Student: The target is an RNase A-like domain-containing protein from Serratia: MHGAKAKEELAARLKSTEHLVRKPNAVSSFSNINLAEASISNALKVNKEWIKLWAAGQPRHNLVIAYDTGKVIGYTLFRGSDKLVNATKVKVVLKYETYNGKSYYILTAFPEV

The starting antibody Fv, with its heavy (HC) and light (LC) chains each numbered sequentially, is: VH: DVQLQESGPSLVKPSQTLSLTCSVTGDTIFIEEWSWIRKFPGNRLEYMGFVKIDGKTGYNPSLKSRISITRDTSKNQYYLDLNSVTTEDTATYYCANGIGDYWGQGTLVTVSA VL: DIVLTQSPATLSVTPGNSVSLSCRASQSVIIGLHWYQQKSHESPRLLIKYVRQLQSGIPSRFSGSGSGTDFTLSINSVETEDFGMYFCQQDKSFPVTFGGGTKLEIK

Co-folded model of the target and the binder:
């Protein structure tokens, strides 16, 4: 995705939420699916022991894990800004639930500045 | 960011119902739960209960069905009702999101004849 | 209910020195233990969640450790802005409970 097209797509996503009571302050996108999969996989791997401890407690709240890849993996556009910001970190939100034999699943993941 | 603000009376007479409102603005897309917490004179904190965005609630047993927490998602407002108050309910009342990332500024409620 | 016992109740420190604050749970909370700071006339501020996850905007001089029943909040090189109350909170078992707090004050 080229930078100009990425900015236009993210700006459209921000505008589509402008009327909502609960609207986001920023939107982001991974540069491509390979970077998304690799960065998510790495975040899970480096946090593996912590995720296991968290899940063992049958937690009431989501776990947010992060990993700084050290390279650009995506872009963030903040509401009120016309400038894409490079994102090198990935955040992964895990939700605890005993579904399909698993104790948790990835609720969402996104790049972060 | 997320901003929370408590509102309601600062003085309530014994045996009356204490009613407070939490008004929320900002980016709450990943927040599924809202809580009420109070701080007594002497710095003791007590978790009162929660309401989830789907309407499910959980209350501290110490409040023995005196408590009701409700919501109006169209206004992004969350409400605390505490029935049959006594002077021992004098405290600063806070609303917060479930895990406690965001807190309101607190409102002092005095229960006095 | 899970009782959280914080010690010491008050900790006097000269800025620049390091301190450790203790929180002990009456039964295991695994890693469902969080740390808050509350300065005078302010709302509680989440510092660390799940024992060791430093929150955005919190200085790196704060760190947490422990698991199960014994937890520590450490502050390296205390700064004047760090003085205030510190509370631990568990949310592993309902109801959510808080410790009694440690007051960090200037020596």
């Amino acid at each position: 995705m080229h930078g100009a097209k990425a900015k236009e797509e993210l700006a459209a996503r921000l505008k589509s939420t402008e009327h909502l009571v609960r609207k986001p302050n920023a939107v982001s996108s991974f540069s491509n699916i390979n970077l998304a999969e690799a960065s998510i996989s790495n975040a899970l791997k480096v946090n593996k022991e912590w995720i296991k401890l968290w899940a063992a407690g049958q937690p009431r709240h989501n776990l947010v894990i992060a990993y700084d890849t050290g390279k650009v993996i995506g872009y963030t556009l903040f509401r009120g800004s016309d400038k894409l910001v490079n994102a090198t970190k990935v955040k992964v939100v895990l939700k605890y639930e005993t579904y399909n034999g698993k104790s948790y699943y990835i609720l969402t993941a996104f790049p972060e500045v | 960011d997320v901003q929370l603000q408590e509102s309601g009376p600062s003085l309530v007479k014994p045996s009356q119902t204490l009613s407070l409102t939490c008004s929320v603005t900002g980016d709450t897309i990943f927040i599924e739960e809202w809580s009420w917490i109070r701080k007594f004179p002497g710095n003791r904190l007590e978790y009162m209960g929660f309401v989830k965005i789907d309407g499910k609630t959980g209350y501290n047993p110490s409040l023995k069905s005196r408590i009701s927490i409700t919501r109006d998602t169209s206004k992004n407002q969350y409400y605390l009702d505490l029935n049959s108050v006594t002077t021992e309910d004098t405290a600063t009342y806070y609303c917060a999101n479930g895990i406690g990332d965001y807190w309101g500024q607190g409102t002092l409620v005095t229960v006095s004849a | 209910d899970i009782v959280l016992t914080q010690s010491p109740a008050t900790l006097s420190v000269t800025p620049g020195n390091s301190v450790s604050l203790s929180c002990r749970a009456s039964q295991s909370v695994i890693i469902g233990l969080h740390w808050y700071q509350q300065k005078s006339h302010e709302s509680p501020r989440l510092l660390i969640k799940y024992v060791r996850q430093l929150q955005s905007g919190i200085p790196s001089r704060f760190s947490g450790s422990g698991s199960g029943t014994d937890f520590t909040l450490s502050i390296n090189s205390v700064e004047t802005e760090d003085f205030g109350m510190y509370f631990c909170q568990q949310d592993k078992s309902f109801p959510v409970t808080f410790g009694g707090g440690t007051k960090l004050e200037i020596k």

Tutor: All structures and changes in binding here are predictions, not measurements.

Student: What does HC Glu33→Leu + HC Phe50→Asp do?

Tutor: It ranks worse. Glu33 forms a salt bridge with target Arg60, which leucine only grazes. Asp50 picks up a bridge to the same arginine, but moving the charge apparently fails to compensate.

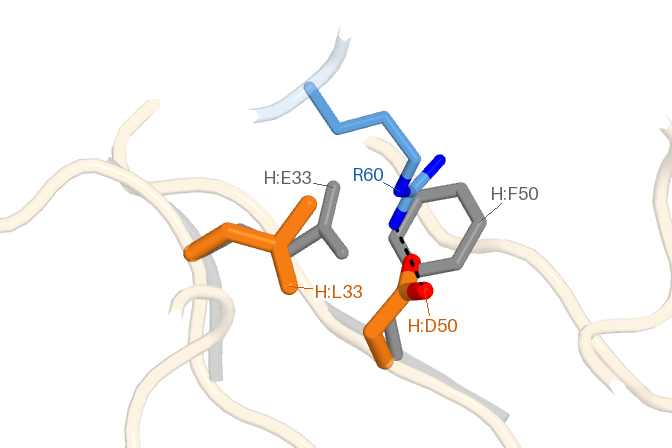
HC Glu33→Leu + HC Phe50→Asp overlaid near target Arg60, with old side chains gray, new ones orange and the target blue. The close-ups each come from a single predicted structure, whose polar contacts are dashed; some don't hold up in repeat predictions, and the text doesn't count them.

Student: And LC Ile30→Leu + LC Tyr50→Ser?

Tutor: Predicted binding is reduced. Ile30 rests on target Leu53 and Ala56, while Tyr50 lies against target Trp54 and Leu63 and hydrogen-bonds to the His61 backbone. The variant has no reliable pose, so losing the ring is only a plausible cause.

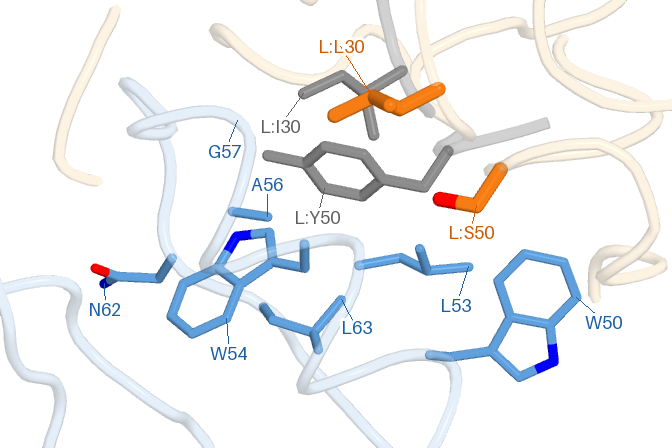
LC Ile30→Leu + LC Tyr50→Ser near target Leu53, Trp54, Ala56 and Leu63.

Student: What about HC Ile31→Val + HC Ile99→Gln?

Tutor: It ranks about the same, so the parent sequence stays. Position 31 loses a backbone hydrogen bond to target Arg22, and glutamine replaces isoleucine against target His61. Neither isoleucine seems essential.

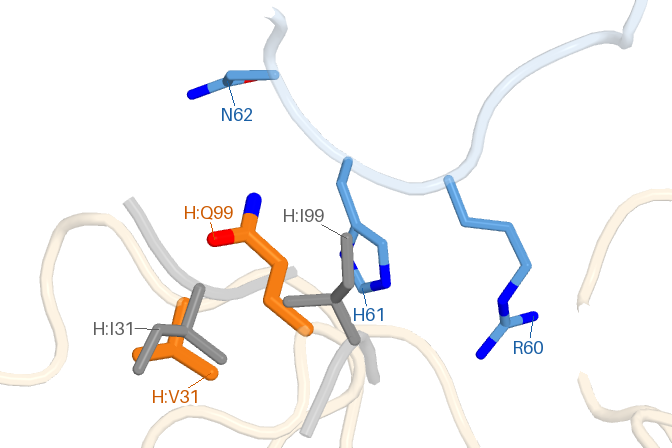
HC Ile31→Val + HC Ile99→Gln overlaid near target Arg60, His61 and Asn62.

Student: How does HC Ile29→Lys + LC Val51→Ala fare?

Tutor: Predicted binding is essentially unchanged, and neither edit is kept. Lysine loses a marginal contact with target Arg22, and the smaller alanine hardly reaches target Trp50, where valine packs.

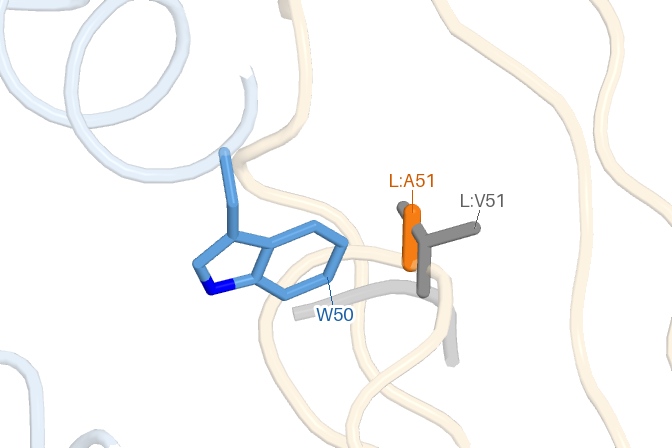
LC Val51→Ala beside target Trp50.

Student: And HC Ile29→Asp + LC Val51→Thr?

Tutor: It ranks level with the parent sequence, which stays. Threonine, shaped like valine, still meets target Trp50, while aspartate finds no lasting partner. Position 29 appears indifferent to charge.

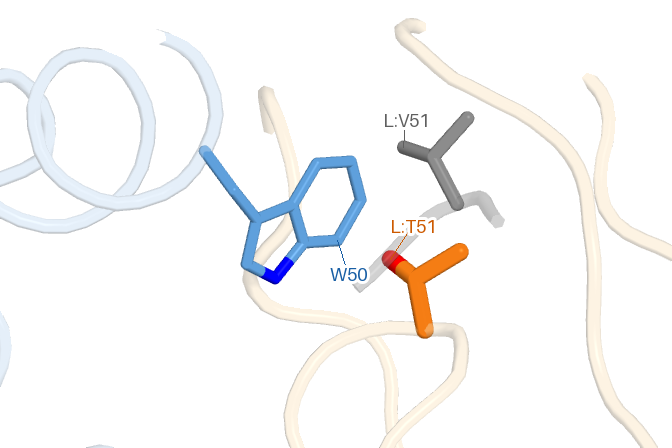
LC Val51→Thr beside target Trp50.

Student: What happens with HC Gly98→Leu + LC Gly32→His?

Tutor: It ranks better and becomes the parent sequence. Where glycine makes no stable contact, His32 packs on target Trp54, Gly57 and Pro59 and hydrogen-bonds to the backbone of Trp54 and Gly57. Leu98, like the glycine before it, only brushes target His61. Filling space at the helix end probably helps, but the pose also shifts, bringing LC Lys49 onto target His61.

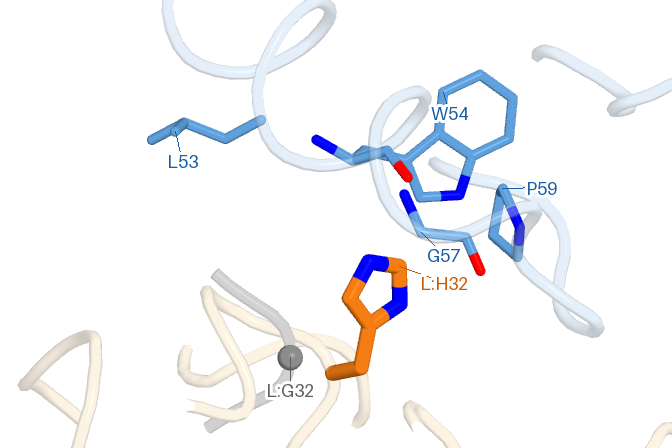
LC Gly32→His among target Leu53, Trp54, Gly57 and Pro59.

Student: Then HC Phe30→Asp + HC Ile99→Ser + LC Tyr50→Phe?

Tutor: Predicted binding is improved, and all three carry forward. Phe50 gives up the hydrogen bond to target His61 but keeps the ring against Trp54, Pro59, His61 and Leu63, adding Asn62. Ser99 only skims target Arg60, where isoleucine now packs, and position 30 stays out of contact. The ring seems to matter more than its hydroxyl, though no edit is isolated.

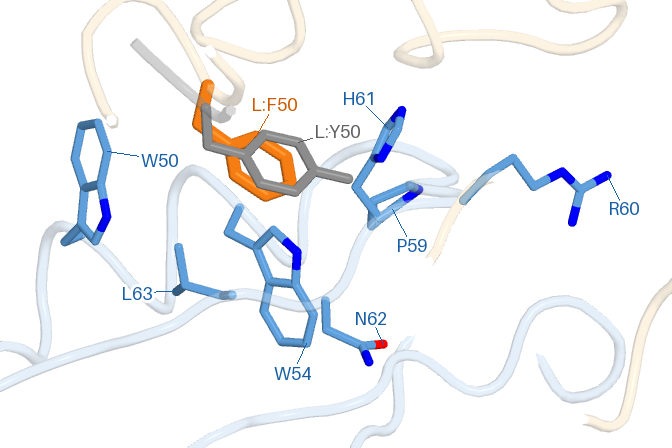
LC Tyr50→Phe among target Trp54, Pro59, His61, Asn62 and Leu63.

Student: What about HC Lys52→Tyr + LC Ile30→Phe + LC Ile31→Tyr?

Tutor: It ranks far worse. Tyr52 removes a positive charge near target Arg60 and adds contact with target Thr98. However, Phe30 leaves target Leu53, and Tyr31 keeps only Trp50 of the Trp50, Leu53 and Trp54 patch that isoleucine covers. The rings may be too bulky for this helix face.

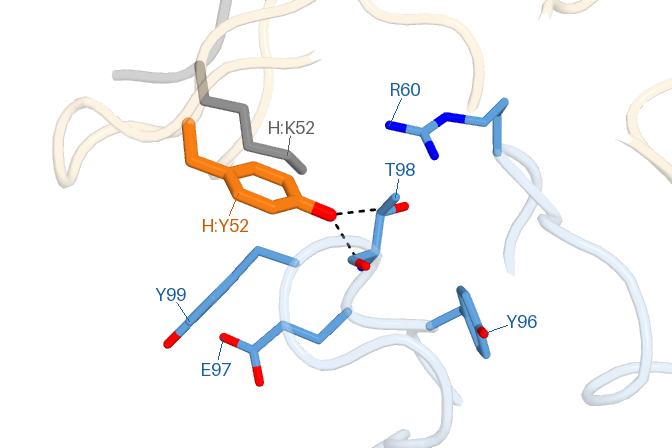
HC Lys52→Tyr near target Arg60, Thr98 and Tyr99.

Student: And HC Ile53→Ser + LC Gln53→Glu + LC Ser93→Gly?

Tutor: This ranks better, giving a new parent sequence. Glu53 retains glutamine's hydrogen bond to the target Val64 backbone and adds packing there, which may help. HC position 53 has no firm contact before or after, and Gly93 loses a faint one with target Gln58.

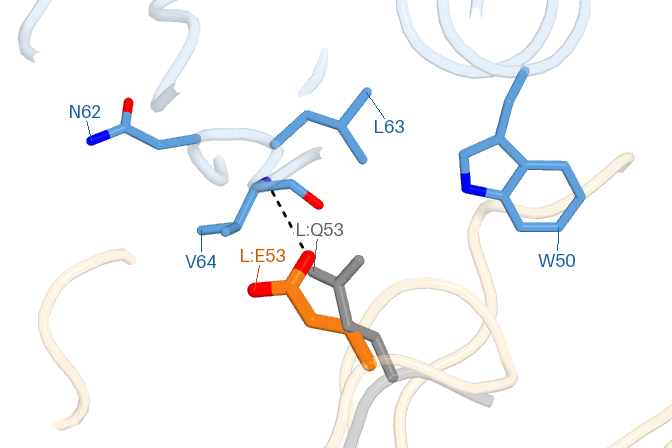
LC Gln53→Glu near target Asn62, Leu63 and Val64.

Student: What does LC Gln55→Val + LC Phe94→Asp do?

Tutor: Predicted binding is improved, and both are kept. Phe94 just grazes target Arg60, and neither new residue contacts the target consistently. Aspartate might suit the nearby positive charge, but the contacts don't explain the gain.

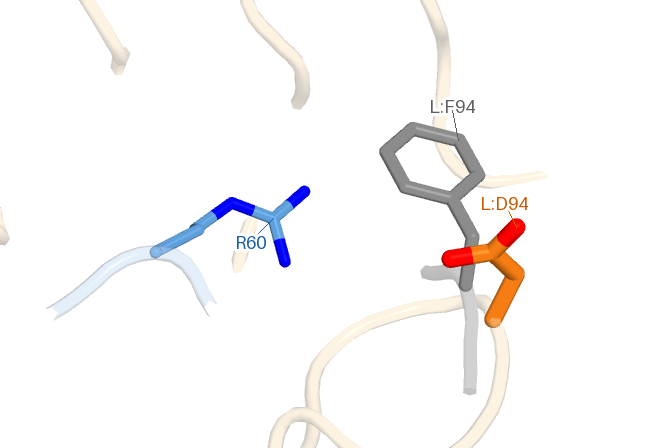
LC Phe94→Asp near target Arg60.

Student: How about HC Ser99→Pro + LC Ile31→Leu + LC Glu53→Met?

Tutor: Predicted binding is sharply reduced. In the parent sequence, Ser99 skims target Arg60 and His61, Ile31 covers the helix patch, and Glu53 bonds to target Val64. Proline restricts the backbone, leucine branches differently and methionine lacks the carboxylate, but without a dependable pose the cause stays open.

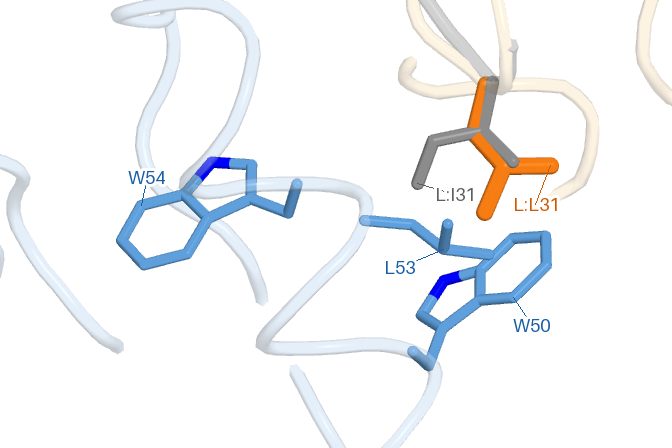
LC Ile31→Leu, laid onto the parent sequence's pose, near target Trp50, Leu53 and Trp54.

Student: And HC Ser99→Ala + HC Asp101→Glu + LC Phe50→Tyr?

Tutor: It ranks worse. Ala99 settles on target His61, and Glu101 keeps the backbone hydrogen bond to target Arg22. Tyr50 gains hydrogen bonds to target Trp54 and His61 but loses Pro59. Extra hydrogen bonds do not guarantee a better ranking.

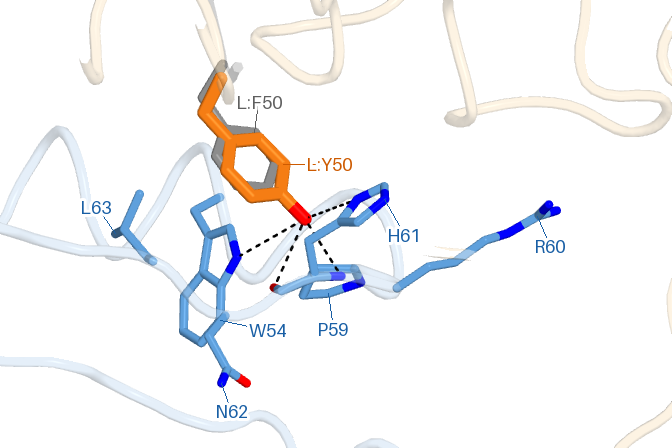
LC Phe50→Tyr among target Trp54, Pro59, His61 and Leu63.

Student: What about HC Ser99→Ile + LC Glu53→Gln?

Tutor: Restoring these starting residues ranks far worse. Gln53 still bonds to target Val64, and Ile99 presses on target Arg60 and His61, where serine hardly reaches. Arg60 switches its salt bridge from HC Glu33 to LC Asp94. Crowding of that loop or the lost charge could be responsible.

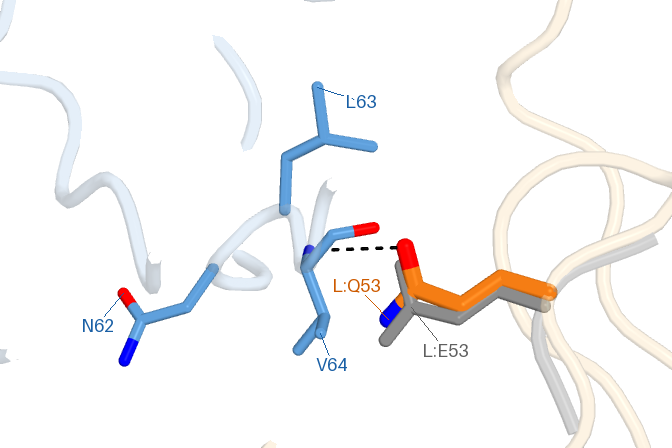
LC Glu53→Gln near target Asn62, Leu63 and Val64.

Student: Then LC Arg52→Thr + LC Glu53→Phe?

Tutor: Predicted binding is greatly reduced. Threonine loses arginine's packing on target Trp50, and phenylalanine, whose ring cannot replace glutamate's hydrogen bond, scarcely meets target Val64. Either loss could matter.

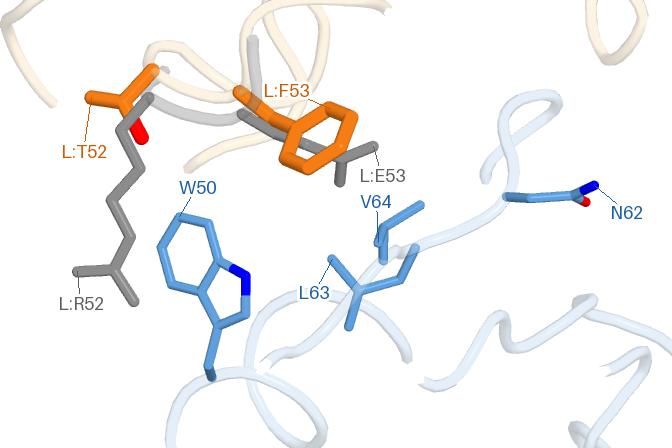
LC Arg52→Thr + LC Glu53→Phe near target Trp50 and Val64.

Student: And HC Gly100→Lys + LC Arg52→Met?

Tutor: It ranks far below the parent sequence. Methionine still lies on target Trp50, though without arginine's charge. Lys100 loses glycine's backbone hydrogen bond to target Arg22, and HC Asp101 and Tyr102 let go of Arg22 too. A long, positive side chain may disrupt that loop.

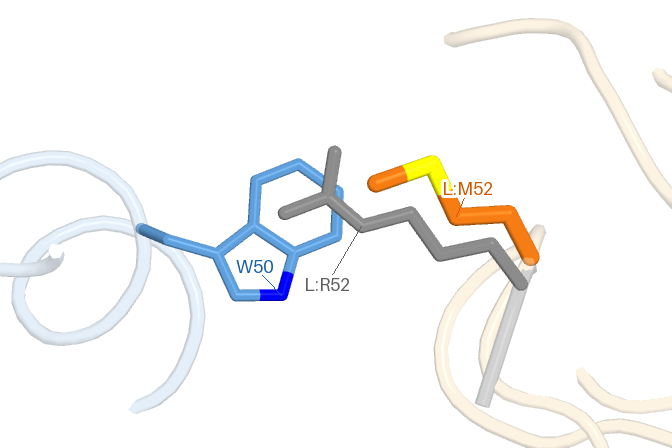
LC Arg52→Met beside target Trp50.

Student: What does HC Tyr102→Trp + LC His32→Gln do?

Tutor: Predicted binding is about unchanged, so the parent sequence stays. Tryptophan packs on target Arg22 as tyrosine does. Gln32 keeps target Gly57 but loses the Trp54 packing and the backbone bonds, now to Leu53 and Trp54. Those may be dispensable, unless tryptophan offsets their loss.

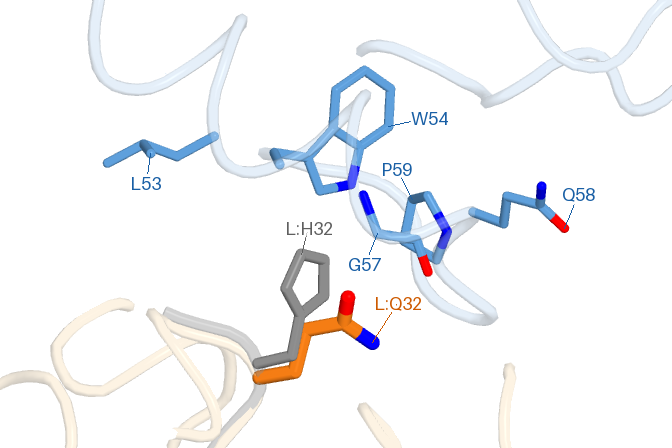
LC His32→Gln near target Leu53, Trp54 and Gly57.

Student: Which design is best overall?

Tutor: The parent sequence from the LC Gln55→Val + LC Phe94→Asp trial, which ranks far better than the start and has a confidently predicted interface: VH: DVQLQESGPSLVKPSQTLSLTCSVTGDTIDIEEWSWIRKFPGNRLEYMGFVKSDGKTGYNPSLKSRISITRDTSKNQYYLDLNSVTTEDTATYYCANLSGDYWGQGTLVTVSA VL: DIVLTQSPATLSVTPGNSVSLSCRASQSVIIHLHWYQQKSHESPRLLIKFVRELVSGIPSRFSGSGSGTDFTLSINSVETEDFGMYFCQQDKGDPVTFGGGTKLEIK

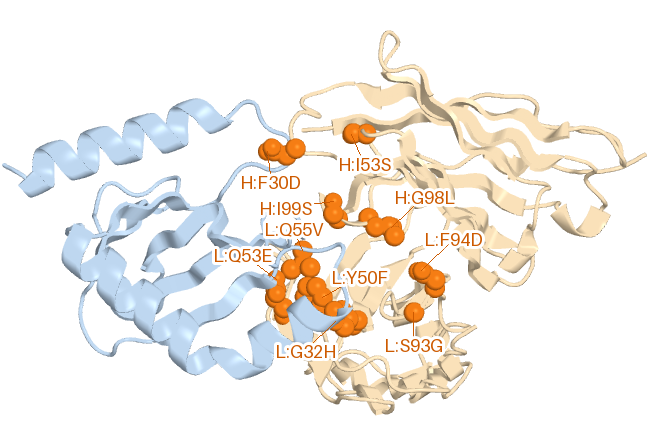
The final complex, with the target pale blue, the binder pale orange and side chains changed from the start as orange spheres.

Student: So what does this target want from a binder?

Tutor: On the target's Trp50, Leu53 and Trp54 helix face, the predictions favor isoleucines at LC 30 and 31, arginine at LC 52, and histidine or perhaps glutamine at LC 32. They favor phenylalanine at LC 50, against target Trp54, Pro59, His61 and Leu63, and glutamate at LC 53 for the target's Val64 backbone.

Target Arg60 pairs with HC Glu33, with a small serine nearby at HC 99. Target Arg22 is held by the backbones of HC Asp1, Gly100 and Asp101 and an aromatic ring at HC 102.

The predictions disfavor rings at LC 30 and 31, serine at LC 50, uncharged replacements at LC 52, LC 53 or HC 33, and lysine at HC 100. Each comes from combined edits, so its individual cost remains an inference.